# Mutating a minibinder against nucleoid-associated protein CMJ49_11360

A single histidine stands out in this binding site, an aromatic ring capable of hydrogen bonding on a largely helical surface rich in leucine, isoleucine and methionine. The target is the nucleoid-associated protein CMJ49_11360 from Planctomycetales, and the binder is a 64-residue protein with three helices. Every structure and binding effect described here is inferred by computation, and none has been observed experimentally.

Target sequence: MFDNIKSLGALMKNAGEIKQKAAELQEQLERQTVEGESGGGAVRVTMNGKGHVLRVQLDQPLLVGIAGDDKEIVEELIAAAVNGATARMHQLVAEEMQKVTGGLNIPGLTDALGSGQIESTT

Starting binder: MSERELRRRARAGRAILEEAIENLDDDDEELAELVRRWLRHMSPQQLYIFTTILVEVAERRAQQ

Modelled complex:
């Protein structure tokens, strides 16, 4: 069981240092990218680890569809690709947080933070 | 992890920090106010990252 209040209280004197480490990780995530796609790759969205959409790429046939009766379908494909990129961005964040936690298996703590920690080895 | 789950974890982290702040000594009131200021401006992702690292460091220190 995690006795976190006493440990956190003592650690709060180091909160500035820990905030700096968190900022460094967030800068790393900003430089990392993920991609979402839809329509078999006809729509591709590039997003960084802070959730900023960097690029949306549409294949040429979709541009023709925008001009015609297929506008709503193209809009749905774009939304799907953005949502896919968002899901991958959240996976990237979870993966990097799992590295920070170092595979610690303290169920009370990891459940509170919702980390997908790997169970400890035998 | 979904956007909804990220926000949920950020809220949990905020609650843990607020409780930790309430348990600080009277001599640490400046630190408590600084952290409260940080909490007012952090995004859900910032909160999740910060609280996860803080708790992990606390756990590692408790095991040493």
């Amino acid at each position: 069981m995690f006795d976190n209040i006493k440990s956190l209280g003592a650690l709060m004197k180091n909160a500035g240092e820990i905030k700096q480490k968190a900022a460094e990780l967030q800068e790393q995530l900003e430089r990392q990218t993920v991609e979402g796609e839809s329509g078999g790759g006809a729509v591709r969205v590039t997003m960084n680890g802070k959730g900023h959409v960097l690029r949306v790429q549409l294949d040429q046939p979709l541009l023709v569809g925008i001009a015609g009766d297929d506008k709503e379908i193209v809009e749905e494909l774009i939304a799907a690709a953005v949502n896919g990129a968002t899901a991958r961005m959240h996976q990237l964040v979870a993966e990097e947080m799992q590295k920070v936690t170092g595979g610690l298996n303290i169920p009370g703590l990891t459940d509170a933070l919702g980390s997908g920690q790997i169970e400890s080895t035998t | 992890m979904s956007e909804r789950e990220l926000r949920r974890r950020a809220r949990a982290g905020r609650a843990i920090l607020e409780e930790a702040i309430e348990n600080l000594d009277d001599d640490d009131e400046e630190l408590a106010e600084l952290v409260r200021r940080w909490l007012r401006h952090m995004s859900p992702q910032q909160l999740y990252i910060f609280t996860t690292i803080l708790v992990e460091v606390a756990e590692r220190r408790a095991q040493q």

Binder helix 1 runs from the histidine, target H90, to target I5, L8 and M12. Helix 2 covers target M12 through K19, while helix 3 lies against target I18, A22, M97 and their neighbours. All mutations are in the binder, and each variant is compared with the current lead, initially the starting design.

## I to Y at position 53

With I to Y applied at position 53, binding to the target is presumably maintained. In helix 3, the isoleucine rests against target I18, A22 and V100. Tyrosine keeps these partners and reaches target K21, while binder E56 loses touch with target L104. There seems to be room for a ring, but no net reward, and the lead is unchanged.

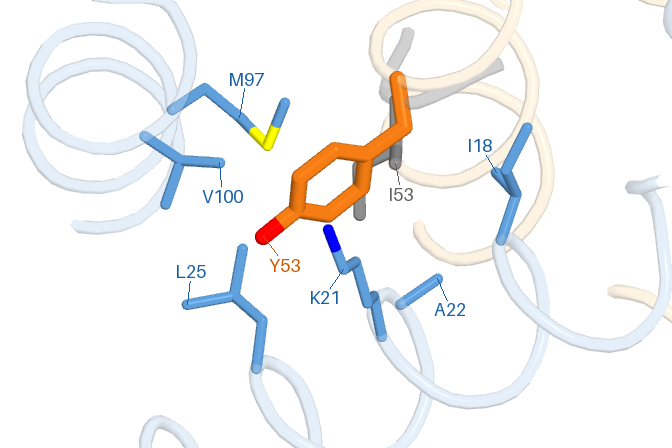
I to Y at position 53 near target I18, K21, A22 and V100, with the old side chain gray, the new one orange and target residues blue. Dashes in these pictures mark polar contacts in a single prediction; the text counts only contacts that most of the models share.

## L to K at position 17

Upon mutation of L to K at position 17, the complex is predicted to form far less readily. This helix 1 leucine lies against target M12, and with lysine the binder can no longer be placed reliably. A charge probably suits this greasy contact poorly, and it may also disturb the binder's own core. Leucine stays.

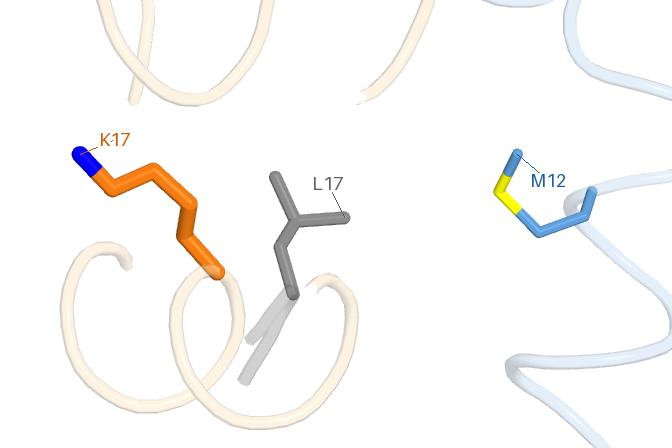
L to K at position 17, shown with target M12.

## L to Q at position 24, I to E at 49, T to F at 52 and I to F at 53

Applied to the current lead, L to Q at position 24, I to E at 49, T to F at 52 and I to F at 53 are together predicted to disfavor binding strongly. Binder L24, in a loop, covers target G9 and M12. In helix 3, I49 meets target A22, L25 and M97, T52 meets M97, and I53 meets I18, A22 and V100.

No dependable binding arrangement emerges, and the set is dropped. It makes two hydrophobic contacts polar and adds two bulky rings, so no single mutation can be blamed.

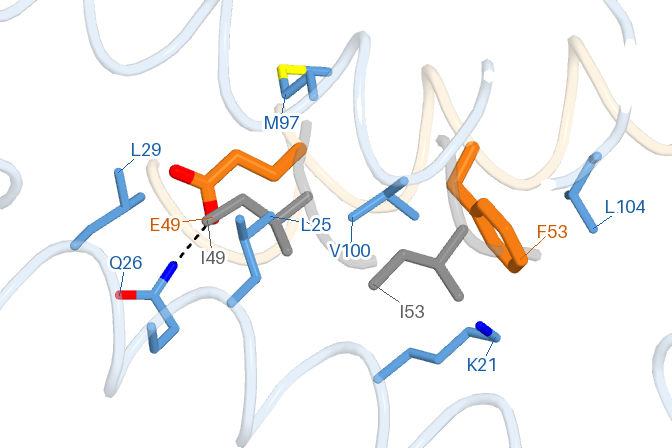
I to E at position 49 and I to F at position 53, with target L25, Q26, M97 and V100.

## R to D at position 9

For binding to the target, R to D at position 9 is predicted to be inconsequential. The helix 1 arginine touches target L113, whereas aspartate touches L109 in the same target loop. Neither forms a salt bridge with the target, which may explain why reversing the charge matters so little. The lead keeps arginine.

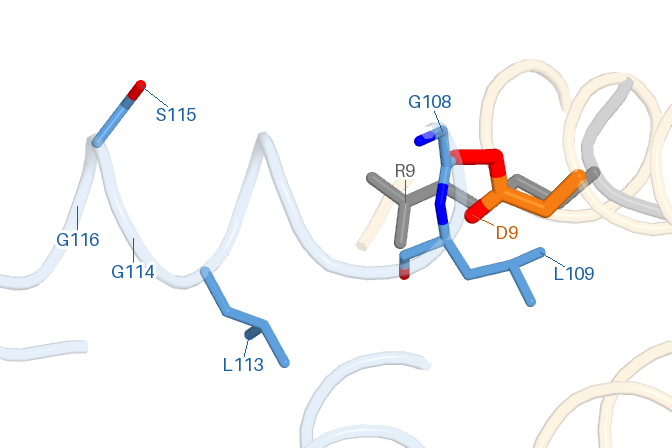
R to D at position 9 beside target L109 and L113.

## Q to E at position 46

With Q to E applied at position 46, binding is presumably enhanced. The glutamine, early in helix 3, only grazes target Q26, while glutamate settles against it. Binder M1 also gains contact with target A94, and binder Q45 and I49 with target V93. No new salt bridge appears, so the benefit may come from closer seating of this end of the helix. This variant becomes the current lead.

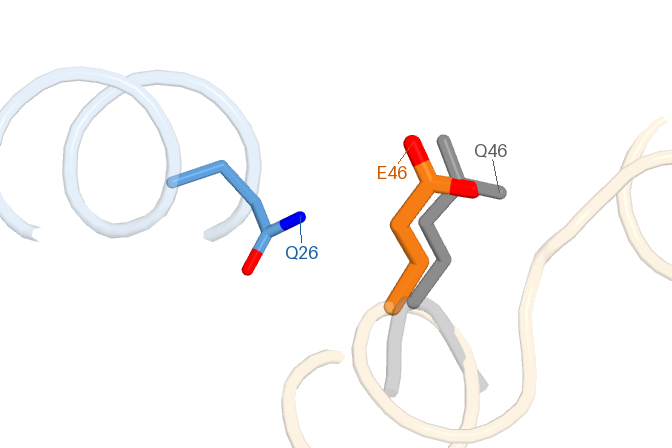
Q to E at position 46 next to target Q26.

## F to E at position 50

Upon mutation of F to E at position 50, the complex is expected to form far less readily. The helix 3 phenylalanine lies across target I18 and K19, and the glutamate variant has no well-defined position on the target. A nearby lysine might seem to invite an acid, but lysine also offers a long hydrocarbon stem. The ring probably covers that stem and the isoleucine in a way glutamate cannot. Phenylalanine stays.

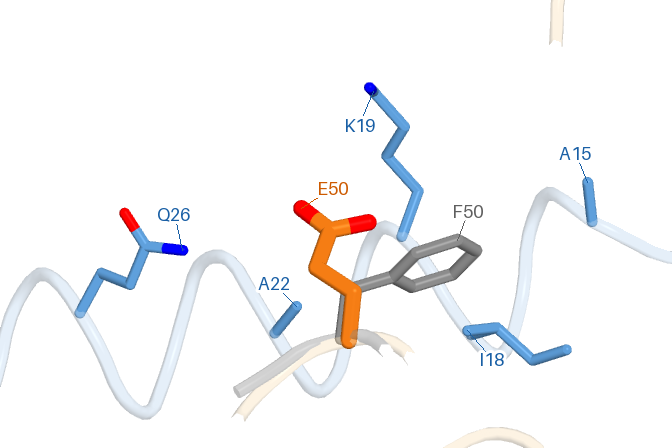
F to E at position 50, with target A15, I18, K19 and A22.

## I to Y at position 53, alongside E46

Applied to the current lead, which now carries E46, I to Y at position 53 is predicted to be binding-neutral. Tyrosine retains target I18 and V100 but trades A22 for K21, and binder E56 picks up target I106. The ring again appears to rearrange contacts without improving the fit, so the lead is unchanged.

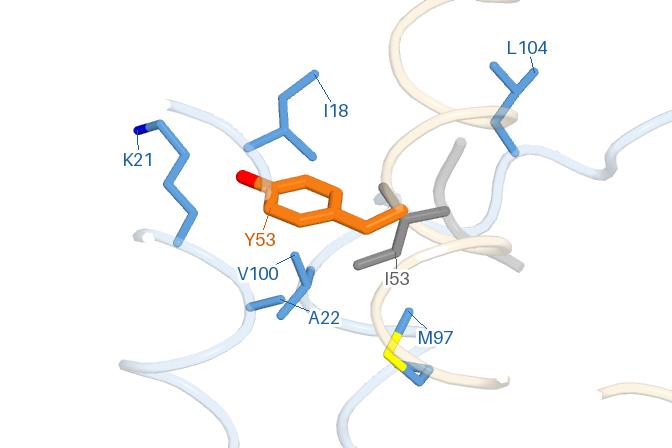
I to Y at position 53 among target I18, K21, A22 and V100.

## Y to W at position 48

For binding to the target, Y to W at position 48 is computed to make little difference. The helix 3 tyrosine sits on target V93 and M97, and the larger tryptophan extends to A94. Binder T52 gains target L113, but binder M1, L6 and I49 lose target A94, H90 and V93, respectively. Gains and losses plausibly cancel, and the lead keeps tyrosine.

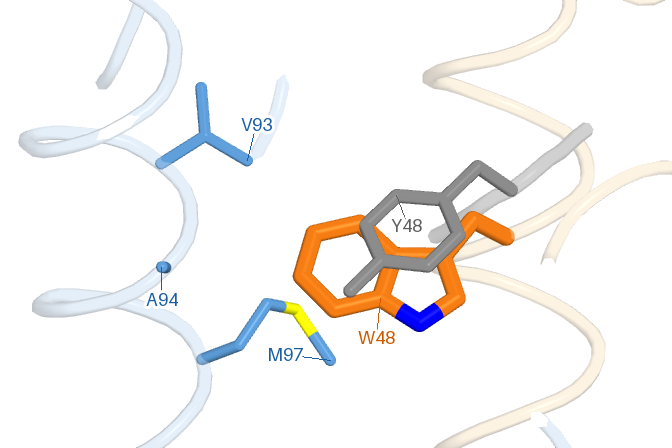
Y to W at position 48 over target V93, A94 and M97.

## A to M at position 62

With A to M applied at position 62, binding is presumably about the same. Alanine, near the end of helix 3, scarcely reaches target S7. Methionine closes the gap, while binder I49 loses target V93. A small polar serine probably offers methionine little hydrophobic surface to bury. The mutation is not kept.

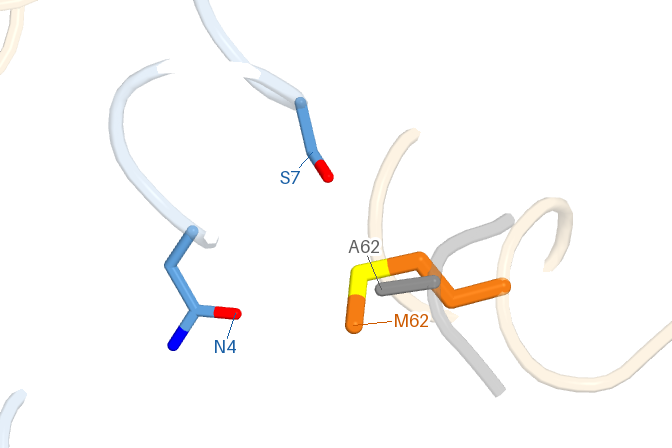
A to M at position 62 near target N4 and S7, with the old binder laid onto the new pose.

## L to W at position 31

Upon mutation of L to W at position 31, the complex is predicted to form much less readily. This helix 2 leucine fits against target M12 and K13, and tryptophan leaves the binder's placement uncertain. Both side chains are hydrophobic, so the likely problem is the size and rigid shape of the indole ring. Leucine stays.

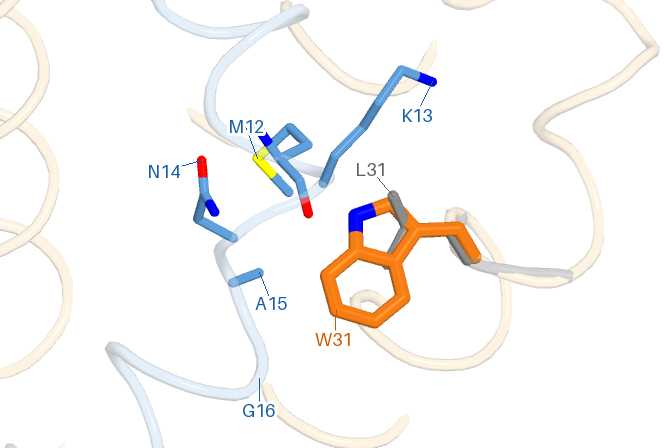
L to W at position 31 near target M12 and K13, with the variant laid onto the earlier design's pose.

## I to T at position 16, Y to F at 48, T to D at 52 and E to D at 59

Applied to the current lead, I to T at position 16, Y to F at 48, T to D at 52 and E to D at 59 are jointly expected to disfavor binding strongly. Binder I16, in helix 1, brushes target I5 and L8. In helix 3, Y48 meets target V93 and M97, T52 meets M97, and E59 has no consistent partner.

The variant yields no trustworthy complex and is discarded. Aspartate beside the target's methionine is a plausible liability, and aspartates also tend to weaken helices, but the individual effects cannot be separated.

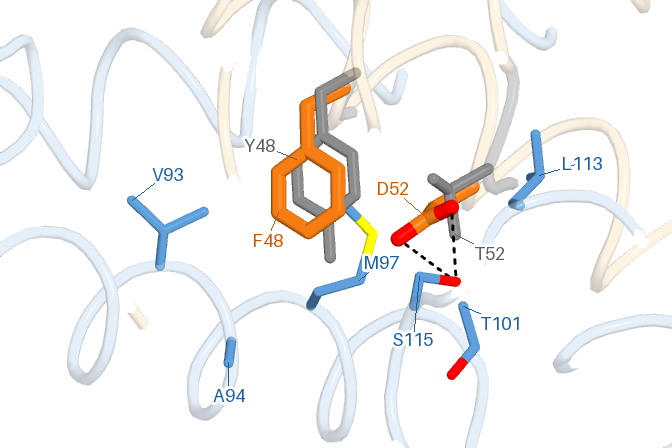
Y to F at position 48 and T to D at position 52, with target V93, A94, M97 and L113.

## E to A at position 56

For binding to the target, E to A at position 56 is predicted to be beneficial. Both side chains touch target T101 from helix 3. Binder E59 gains target I106, although binder M1 loses target A94 and binder Q45 loses target V93. The glutamate had no salt bridge to the target, and a small, helix-favoring alanine may let the target's hydrophobic loop approach more comfortably. This variant becomes the current lead.

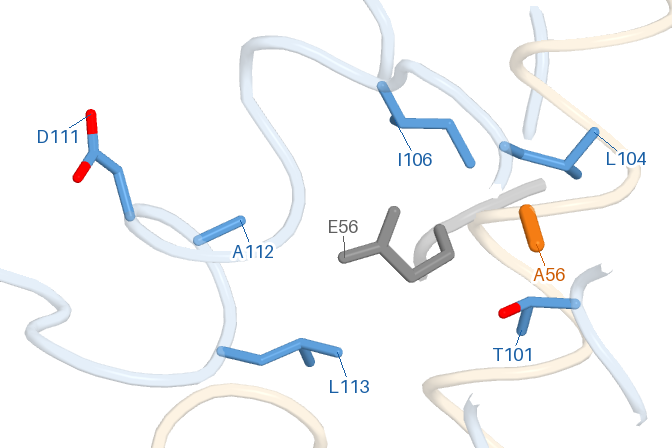
E to A at position 56, with target T101, L104 and I106.

## R to Y at position 60

With R to Y applied at position 60, binding is presumably stronger. The arginine, late in helix 3, leans on target L104, whereas tyrosine lies against I106. Binder A56 gains target L109, while binder R9 and A12 release target L113. An uncharged ring is probably a better partner for this run of aliphatic residues. The mutation joins E46 and A56 in the current lead.

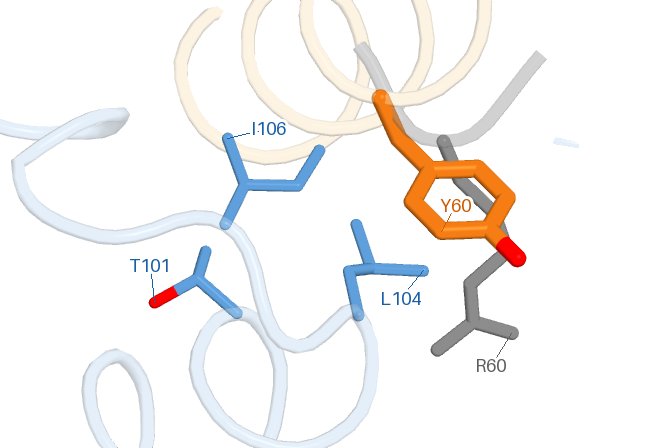
R to Y at position 60 beside target T101, L104 and I106.

## L to Y at position 6

Upon mutation of L to Y at position 6, the complex is predicted to form less readily. The helix 1 leucine touches target H90. Tyrosine adds target V93, and binder E46 forms a salt bridge with target K19. However, binder I49, A56 and Y60 lose target Q26, L109 and I106, respectively. The rigid ring may gain its local contact at the expense of helix 3, and it is not kept.

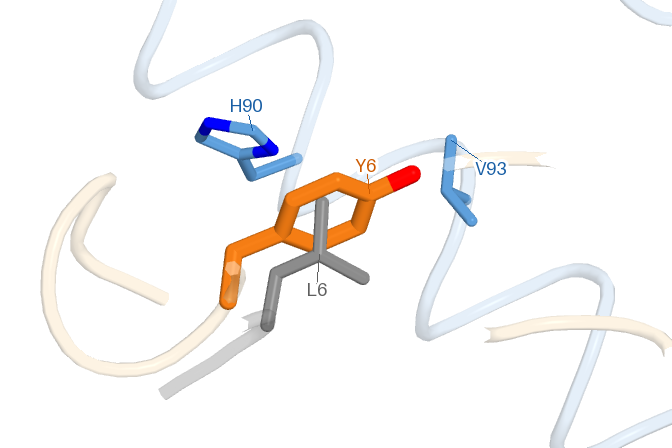
L to Y at position 6, with target H90 and V93.

## A to Q at position 56

Applied to the current lead, A to Q at position 56 is predicted to disfavor binding. Alanine nestles against target T101 and L109, while glutamine hydrogen-bonds to T101 and the binder shifts. New contacts form, including binder V57 with target I106, but binder E3 leaves target H90 and the salt bridge between binder D28 and target K13 breaks. Like glutamate, glutamine may be too long and polar for this spot. Alanine stays.

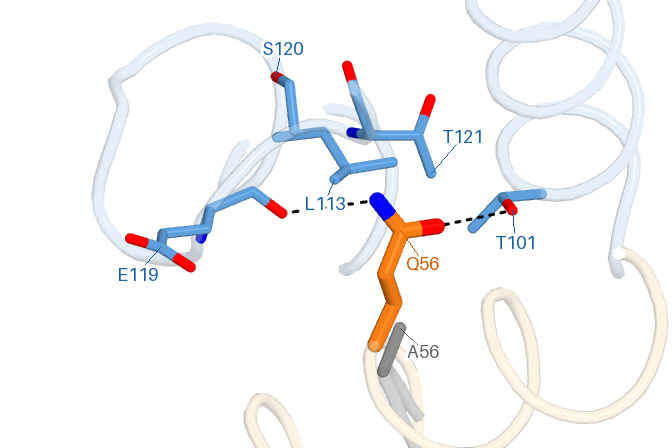
A to Q at position 56 near target T101 and L113, with the old binder laid onto the new pose.

## S to A at position 2

For binding to the target, S to A at position 2 is predicted to be harmful. The serine, just before helix 1, makes only glancing contact with target H90. Alanine touches it more fully, but binder E3 loses its hydrogen bond to that histidine, and binder Y48 and T52 lose target V93 and L113, respectively. Serine often caps the start of a helix, so it may help position E3. The lead keeps it.

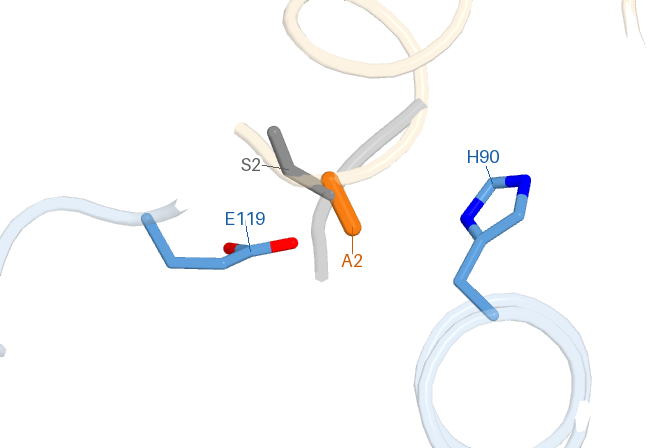
S to A at position 2, with target H90 and E119.

## E to N at position 5

With E to N applied at position 5, binding is presumably unchanged. Neither side chain makes lasting contact with the target from this helix 1 position, which likely explains the indifference. The lead keeps glutamate.

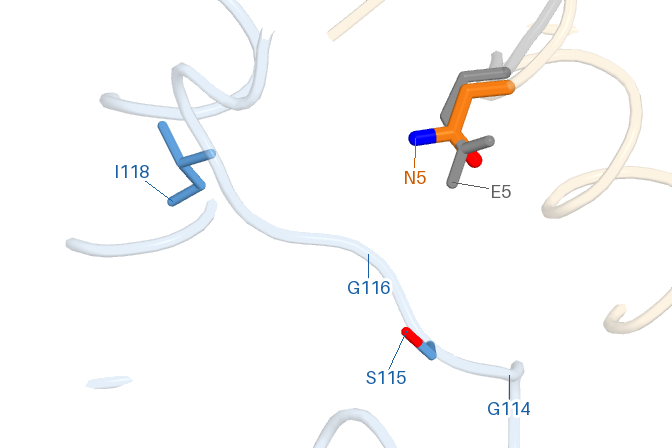
E to N at position 5, shown with target G114, S115, G116 and I118.

## T to I at position 52

Upon mutation of T to I at position 52, the complex is expected to form far less readily. Both residues contact target M97 and L113 from helix 3. Binder V55 gains target L8 and binder Q63 hydrogen-bonds to the backbone of target N105, but binder A56 and Y60 lose target L109 and I106, respectively. The extra bulk may displace the target loop, though the contacts do not fully explain so large a penalty. Threonine stays.

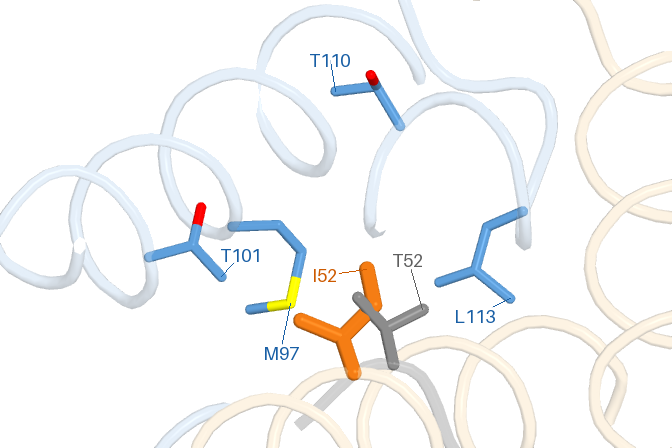
T to I at position 52 among target M97, T101, T110 and L113.

## L to M at position 6, Y to W at 48, T to S at 51 and I to Y at 53

Applied to the current lead, L to M at position 6, Y to W at 48, T to S at 51 and I to Y at 53 are together predicted to favor binding. In helix 1, methionine preserves leucine's contact with target H90. In helix 3, W48 adds target A94 to V93 and M97, and S51 gives up threonine's faint contact with target L113. Binder Y53 keeps target A22, M97 and V100, releases I18, and gains K21 and T101.

Elsewhere, binder M1 forms a backbone hydrogen bond with target A87, binder I49 regains target V93, and binder T52 loses target L113. Broader coverage around target M97 may help, but W48 and Y53 were each neutral alone in earlier leads, so the credit belongs to the set. It is carried forward whole.

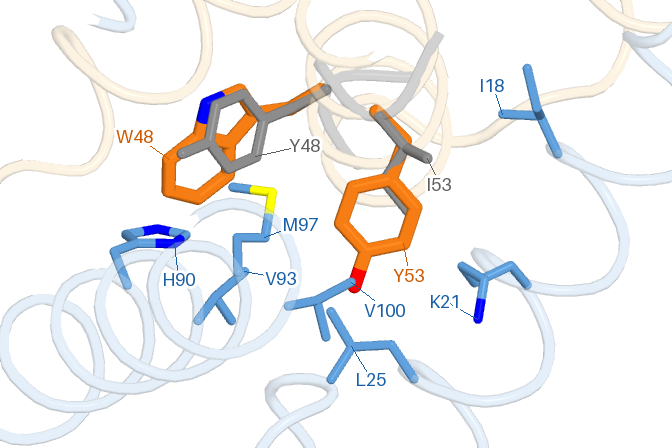
I to Y at position 53 and Y to W at position 48, with target K21, V93, M97 and V100.

## The resulting design

This last variant is the best overall, carrying M6, E46, W48, S51, Y53, A56 and Y60. It is predicted to bind far better than the starting design, and its interface is modelled with confidence.

Final binder: MSEREMRRRARAGRAILEEAIENLDDDDEELAELVRRWLRHMSPQELWIFSTYLVAVAEYRAQQ

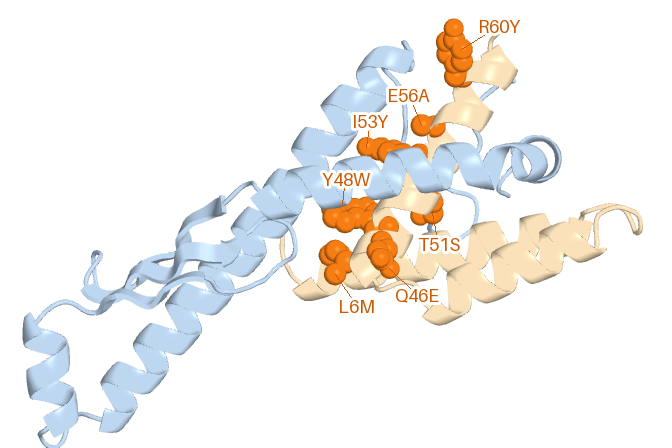
The whole final complex, with the target pale blue, the binder pale orange and side chains that differ from the start as orange spheres.

## What this target wants from a binder

The predictions favor well-fitted hydrophobic side chains against the target's L8 to K19 stretch: leucine at binder positions 17 and 31, and phenylalanine at 50. Binder L24, W38 and L54 extend that surface, though none is tested alone. Around target M97, the preferred design has I49, a compact threonine at 52, and aromatic rings at 48 and 53, the rings paying off only within a combination. Near target T101, I106 and L109, the predictions favor alanine at binder position 56 and tyrosine at 60.

Polar contacts frame this surface. The favored arrangement keeps binder S2 and E3 beside target H90, binder D28 paired with target K13, and binder Q45 and E46 against target Q26. Binder positions 5, 9 and 62 appear tolerant of the mutations tried.

The predictions argue against charges at binder positions 17 and 50, long polar side chains at 56, and tyrosine at 6, tryptophan at 31 or isoleucine at 52. An added contact or hydrogen bond is not enough by itself, and the favored designs generally preserve the fit across the whole interface.